Substitutions in a minibinder designed against a Bacillus SunI-like protein

The target was the sublancin immunity protein SunI-like PH domain-containing protein from an unclassified Bacillus, possibly a single domain of it.

Target sequence: MTVEIMDNEDFIILKWQLSHIEIPKNDILSIKQDDTYAGDPSATVRLGFPYASTDRLLIETRHDKYLVFTNESPKFLRILQTEVK

Starting binder sequence: GKEALEFFLNNVDEIEKIFKKKGASIDEIFEFLAKAGKAIFGDVNKKVAEQWKKMLEETKKEFKKHGAPLEEALEFLKSQAKQMEMIYKRLVQ

Structure prediction before any mutation:
Amino acid sequence: MTVEIMDNEDFIILKWQLSHIEIPKNDILSIKQDDTYAGDPSATVRLGFPYASTDRLLIETRHDKYLVFTNESPKFLRILQTEVK
Amino acid sequence: GKEALEFFLNNVDEIEKIFKKKGASIDEIFEFLAKAGKAIFGDVNKKVAEQWKKMLEETKKEFKKHGAPLEEALEFLKSQAKQMEMIYKRLVQ
């Protein structure tokens, strides 16, 4: 039960529980790590469980700010940081 | 359906306040969420309603296993408002 990340030519795809989120690659503005347990309170979409994860990634896009709780930040960063504008 | 979703979206903060004031148990919060999912998804897609119920049962087990405090269960409840809206919109277009 973890947040999954994939990509295709046009989108970054995040899957969490029943949610399937497609973020246009051109919409990604920044990626940051967050040291706090609960993460940035300004995040509009929160994916994953804080108690089951070591890392918090804040993905800022043109439309929403996504906070991802994960143990796989290297994989997320590898996929996401090629899309930062 | 949509009326149940809109009720939850518009009232989630008040619902959290009520549960916090009464000192609700993890079971009470998850029972509420299960009923909400049935009301929101049940008349649109029965498979999604059942999948959502199963997801809640698994999540409740994890919360109990780790001794989640009430505040963490309430944050989960609040986070479901946006998640359910996103799922619902995908189901209806």

Every structure and every effect on binding described here is a model's prediction, presumably reasonable but never measured.

The first round changed isoleucine 87, in the binder's fourth helix, to tyrosine. The starting design could not be placed reliably on the target, so Ile87 had no known partners. The variant underperformed in silico. Its placement was just as uncertain, leaving no contacts to explain the result.

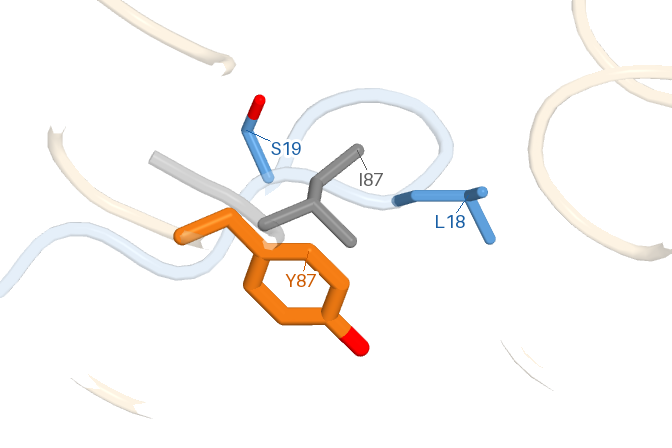
Isoleucine 87 to tyrosine with target Leu18 and Ser19, showing the old side chain in gray, the new one in orange and target residues in blue. Dashes in these pictures mark polar contacts in a single prediction; the discussion ignores those that don't recur across predictions.

Round two changed arginine 90, on the same helix and also without assignable contacts, to histidine. This design ranked lower than the start. It too lacked a dependable pose, so the cost could not be traced to any interaction.

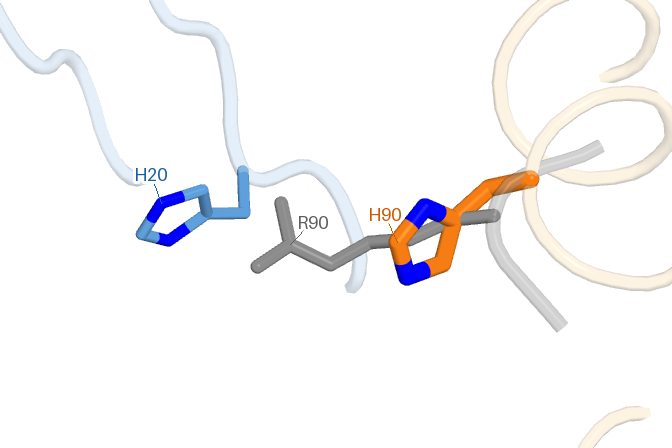
Arginine 90 to histidine, with target His20.

Round three changed glutamate 75, another unplaced residue of the fourth helix, to leucine. The variant came out far ahead in the prediction and became the current lead. The binder now had a defined position, with Leu75 resting against the target's Pro41 and Arg46. A proline ring and an arginine's hydrocarbon stem offer nonpolar surface, which leucine could probably cover without the cost of stripping water from a carboxylate.

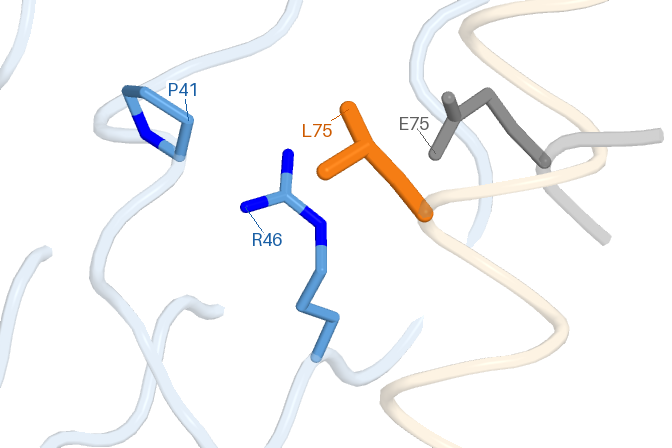
Glutamate 75 to leucine, with target Pro41 and Arg46.

In round four, glutamine 51 was changed to lysine. The glutamine, in the third helix, lay against the target's Leu18. The modelled interaction got stronger, and the substitution was carried forward. Lys51 kept the contact, and binder Met55 now reached Leu18 too. Lysine's longer hydrocarbon chain may have suited the leucine while leaving its charge in water.

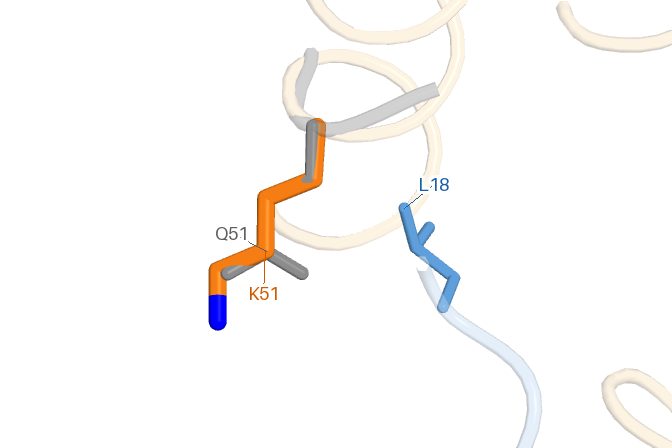
Glutamine 51 to lysine, with target Leu18.

Next came methionine 55 to phenylalanine, at a third-helix position touching the target's Gln17 and Leu18. This ranked far below the current lead. The ring met Trp16 and Gln17 but left Leu18. Binder Phe76 gained contact with target Phe49, while binder Thr59 lost its hydrogen bond to Gln17. A rigid ring probably could not follow this surface as flexible methionine had.

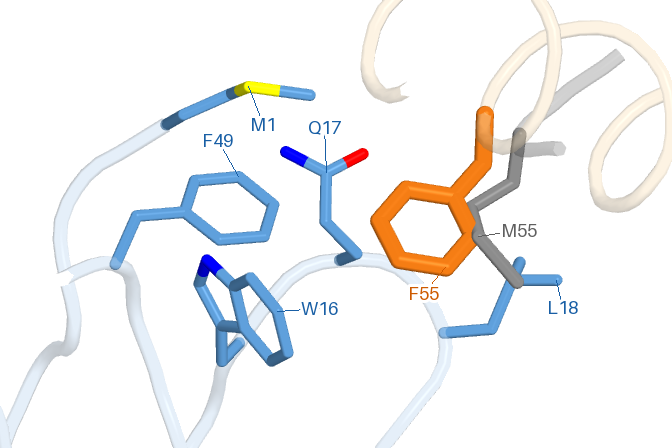
Methionine 55 to phenylalanine, with target Met1, Trp16, Gln17, Leu18 and Phe49.

Round six changed glutamate 72 to glutamine. The glutamate, in the fourth helix, sat against the target's Pro50 and Tyr51. The variant underperformed badly in silico. Gln72 only grazed those residues and Tyr37, and binder Met55 left Leu18. Binder Ser79 also lost its hydrogen bond to the target's Arg46 backbone, and binder Arg90 its salt bridge to Glu22. Since the two side chains are similar in shape, the negative charge had probably helped position the helix.

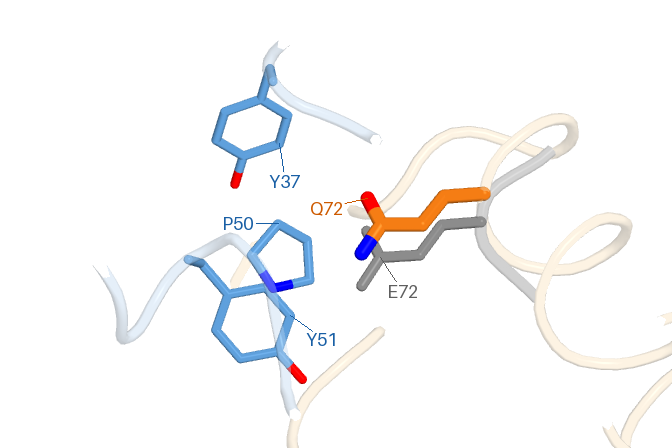
Glutamate 72 to glutamine, with target Tyr37, Pro50 and Tyr51.

Round seven changed glutamate 62, a third-helix residue touching the target's Tyr51, to leucine. The design fell far behind in the prediction and could no longer be placed reliably. A nearby aromatic ring was apparently not enough to make this a site for a nonpolar side chain.

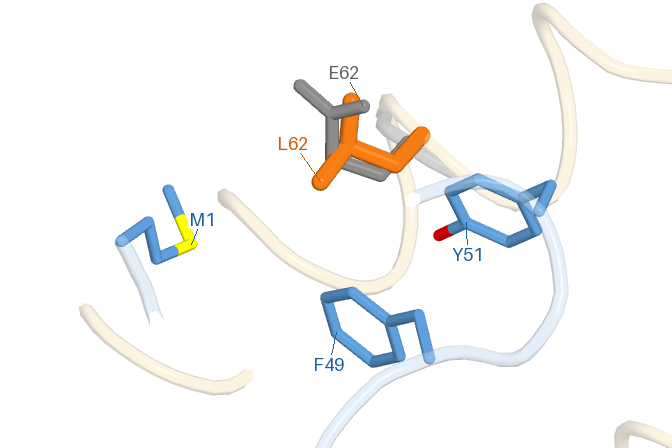
Glutamate 62 to leucine, laid onto the earlier design's pose, with target Met1, Phe49 and Tyr51.

Round eight changed the same glutamate 62, still beside target Tyr51, to tyrosine. It ranked much lower than the current lead, and the pose again became uncertain. No contacts could explain this, but the two results suggested a need for a flexible, polar side chain.

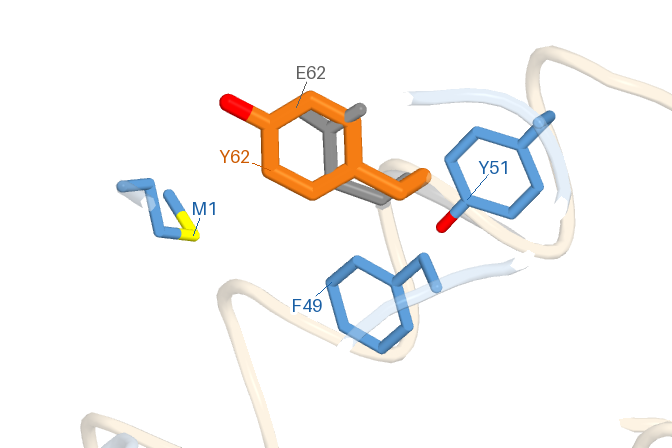
Glutamate 62 to tyrosine, laid onto the earlier design's pose, with target Met1, Phe49 and Tyr51.

In round nine, glutamine 83 was changed to asparagine. From the fourth helix, the glutamine touched the target's Val45 and hydrogen-bonded to Ser19 and the Arg46 backbone. The modelled interaction got much weaker. Asn83 merely brushed those residues and Leu47, and binder Met55 lost Leu18. The same amide on a chain one carbon shorter seemed unable to reach its partners.

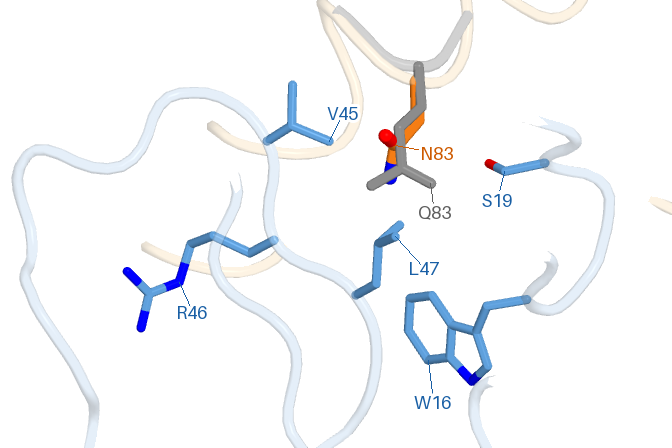
Glutamine 83 to asparagine, with target Trp16, Ser19, Val45, Arg46 and Leu47.

Round ten changed phenylalanine 76, a fourth-helix residue in only faint contact with the target's Gln17, to glutamate. The variant outperformed the current lead in silico and replaced it. Glu76 made no lasting target contact, but its neighbors shifted. Binder Glu62 met Phe49, Glu72 gained Ala38 and stopped lying against Tyr51 while holding a hydrogen bond to it, and Met55 left Leu18. Removing a poorly used ring may have let the helices settle, although the contacts did not clearly explain the gain.

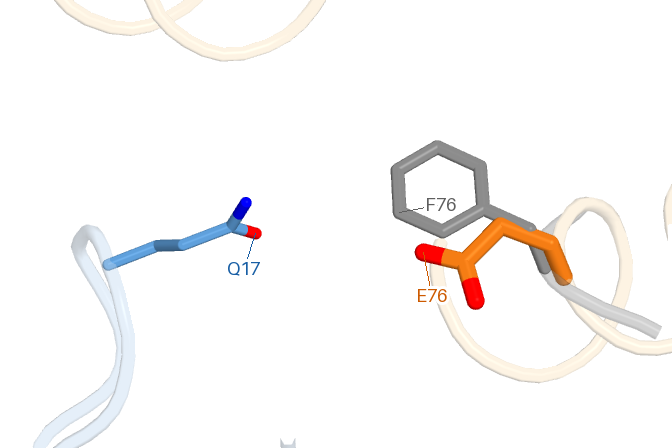
Phenylalanine 76 to glutamate, with target Gln17.

Round eleven changed serine 79 to glutamine. This fourth-helix serine lay against the target's Arg46 and hydrogen-bonded to its backbone. The design came out far behind in the prediction. Gln79 kept both interactions, and binder Gln83 gained a hydrogen bond to Gln17. However, binder Leu75 left Pro41, and Glu72 gave up Ala38 and its bond to Tyr51 for a bond to Tyr37. The longer side chain probably displaced the helix.

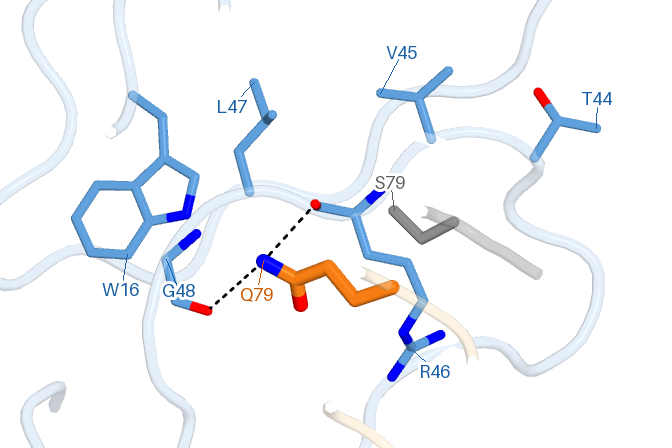
Serine 79 to glutamine, with target Trp16, Thr44, Val45, Arg46, Leu47 and Gly48.

Round twelve changed glutamate 72 to arginine. The glutamate was then touching the target's Ala38 and hydrogen-bonding to Tyr51. The variant ranked lower. Arg72 brought a positive charge close to the target's Arg46. Binder Phe63 moved from Phe49 to Pro50, Ala68 met Tyr51, and Met55 regained Leu18. Repulsion was a plausible cost, but neutral glutamine had fared poorly too, so loss of the acid was the likelier common cause.

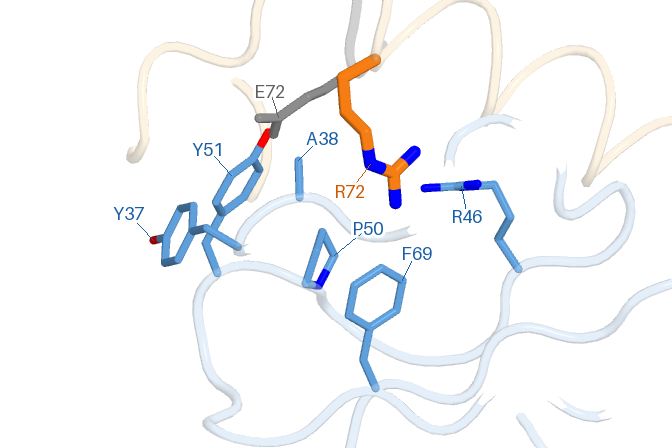
Glutamate 72 to arginine, with target Tyr37, Ala38, Arg46, Pro50, Tyr51 and Phe69.

The following substitution, serine 79 to alanine, removed the hydroxyl bonded to the target's Arg46 backbone. The modelled interaction weakened sharply. Ala79 scarcely reached Arg46, binder Glu62 lost Phe49, and Glu72 lost Ala38 and its bond to Tyr51, although Gln83 gained a bond to Gln17. Taken with the glutamine result, this implied that position 79 needed both small size and a hydrogen-bond donor.

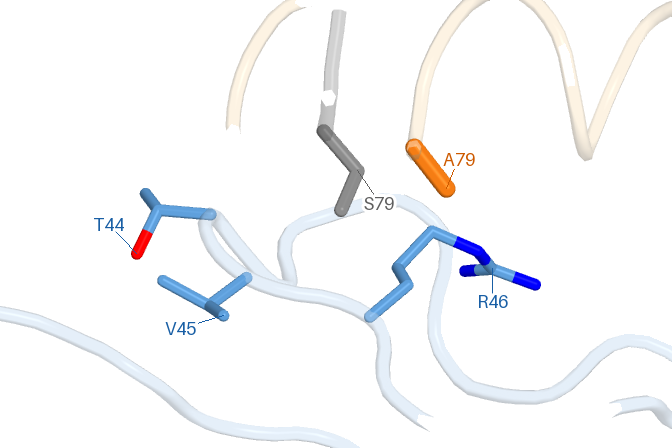
Serine 79 to alanine, with target Thr44, Val45 and Arg46.

Round fourteen changed glutamate 62, now against the target's Phe49, to glutamine. The design ranked about level with the current lead and was not kept. Gln62 preserved the contact, while binder Glu72 lost Ala38. Charge seemed dispensable here, provided the side chain kept the shape and polarity that leucine and tyrosine had not matched.

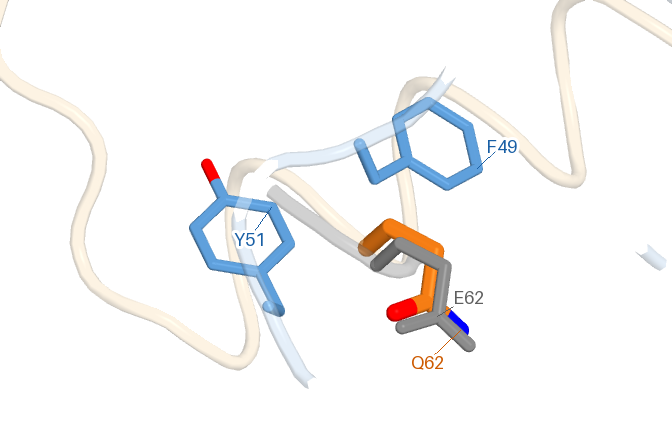
Glutamate 62 to glutamine, with target Phe49 and Tyr51.

Round fifteen changed methionine 86, which lay against the target's Ile21 from the fourth helix, to glutamine. The variant underperformed in silico. Gln86 made only glancing contact with Ile21 and Tyr66. Elsewhere, binder Ala68 and Glu72 came to lie against Tyr51, and Phe63 left Phe49. A polar amide was probably a poor replacement for methionine's thioether on this hydrophobic patch.

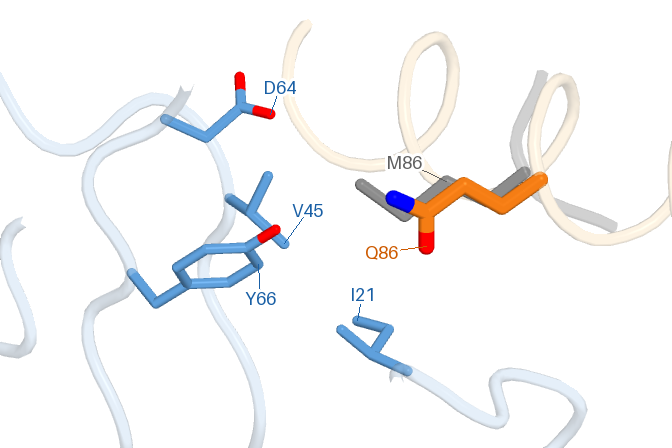
Methionine 86 to glutamine, with target Ile21, Val45, Asp64 and Tyr66.

In round sixteen, arginine 90, by then resting on the target's His20, was changed to lysine. The prediction hardly moved, and the arginine stayed. Lys90 kept the contact and added a hydrogen bond to the His20 backbone. Either long, positive side chain appeared adequate, whereas the shorter histidine had lost ground in the starting design.

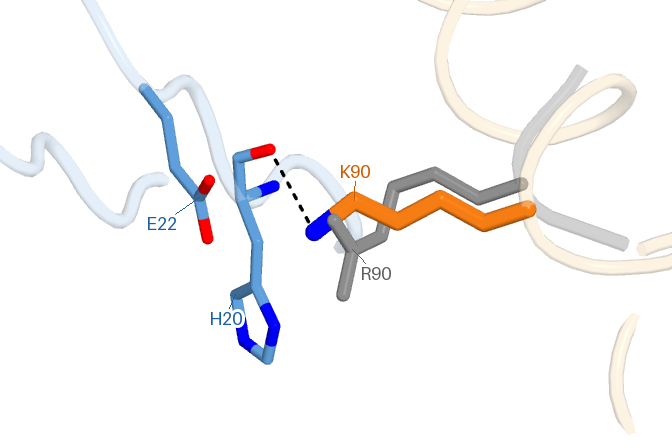
Arginine 90 to lysine, with target His20 and Glu22.

Round seventeen changed lysine 78, a fourth-helix residue just within reach of the target's Thr44, to glutamine. The two designs came out roughly even, so the current lead stood. Gln78 was equally peripheral, and binder Glu72 lost Ala38. A position so little engaged presumably had little to gain or lose.

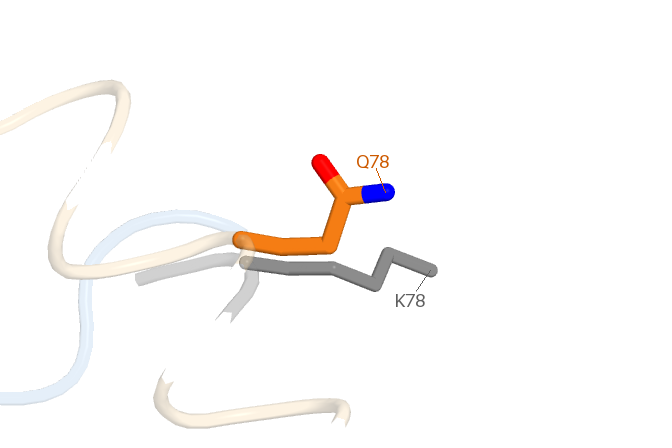
Lysine 78 to glutamine, with no target residue close enough to be drawn.

Round eighteen changed glutamine 83 to lysine. The glutamine was hydrogen-bonded to the target's Ser19 and the Arg46 backbone. The variant came out ahead in the prediction and became the current lead. Lys83 gave up Ser19 but kept the backbone bond and lay along Val45, while binder Glu72 left Ala38 to rest on Tyr51. Lysine probably combined enough reach to donate to a backbone carbonyl with a nonpolar stem that covered the valine.

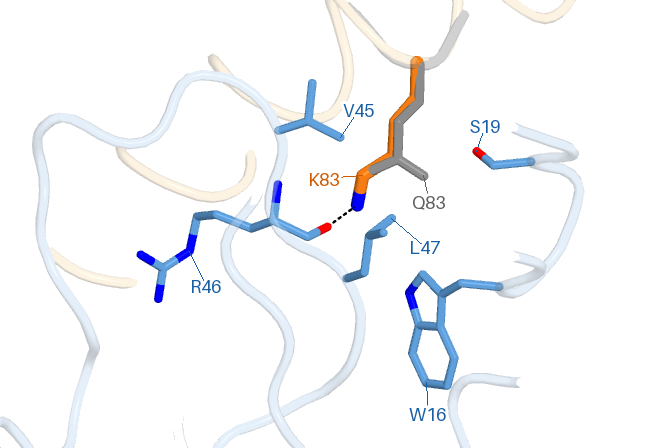
Glutamine 83 to lysine, with target Trp16, Ser19, Val45, Arg46 and Leu47.

Round nineteen changed lysine 83, with its contacts to target Val45 and the Arg46 backbone, to asparagine. This ranked far lower. Asn83 hydrogen-bonded to Ser19 but lost both of lysine's contacts, and binder Met86 traded Tyr66 for Val45. Asparagine again seemed too short, and reaching Ser19 appeared to matter less than reaching the Arg46 backbone.

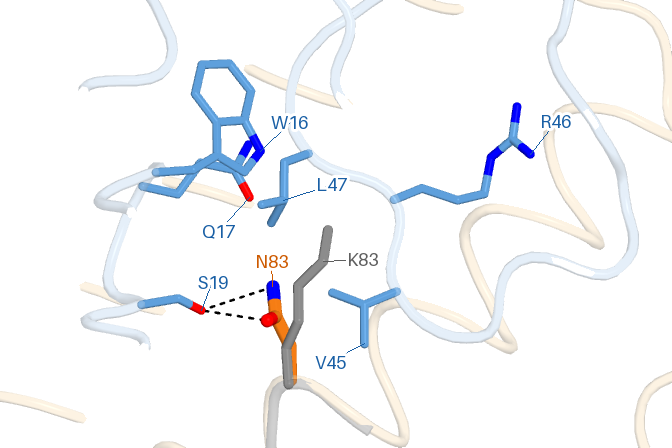
Lysine 83 to asparagine, with target Trp16, Gln17, Ser19, Val45, Arg46 and Leu47.

The best design was therefore that of round eighteen, carrying glutamate 75 to leucine, glutamine 51 to lysine, phenylalanine 76 to glutamate and glutamine 83 to lysine. It far outperformed the start in silico, and its interface was predicted with confidence.

Final binder sequence: GKEALEFFLNNVDEIEKIFKKKGASIDEIFEFLAKAGKAIFGDVNKKVAEKWKKMLEETKKEFKKHGAPLEEALLELKSQAKKMEMIYKRLVQ

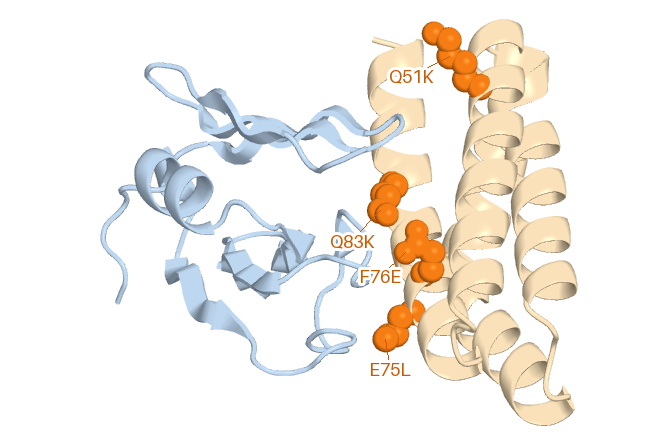
The whole final complex, with the target in pale blue, the binder in pale orange and side chains that differ from the start as orange spheres.

Against this target, the predictions favored a fourth helix anchored around the target's Arg46. On the binder, that meant nonpolar leucine at 75 against Pro41 and Arg46, a small donor at 79 and a long donor at 83, preferably lysine, both bonded to the Arg46 backbone. They also favored glutamate at 72 for the target's Tyr51, hydrophobic methionine at 86 for Ile21 and Tyr66, and arginine or lysine at 90 for His20. Binder Ile87 covered Leu18, and Lys82, never varied, touched Val45 and formed a salt bridge with Asp64.

On the binder's third helix, the preferred residues were lysine at 51 against the target's Leu18, flexible methionine at 55 against Gln17, and glutamate or glutamine at 62 beside Phe49. Untested binder residues completed this face, with Trp52 on Leu18, Thr59 bonded to Gln17 and touching Phe49, Phe63 on Phe49, and His66 on Tyr51.

The predictions disfavored the aromatic rings tried at binder positions 55, 62, 76, 87 and 90, leucine at 62, and polar replacements for the methionine at 86. They also weighed against an acid at 75, loss of the acid at 72, a shortened side chain at 83, and either enlarging serine 79 or removing its hydroxyl.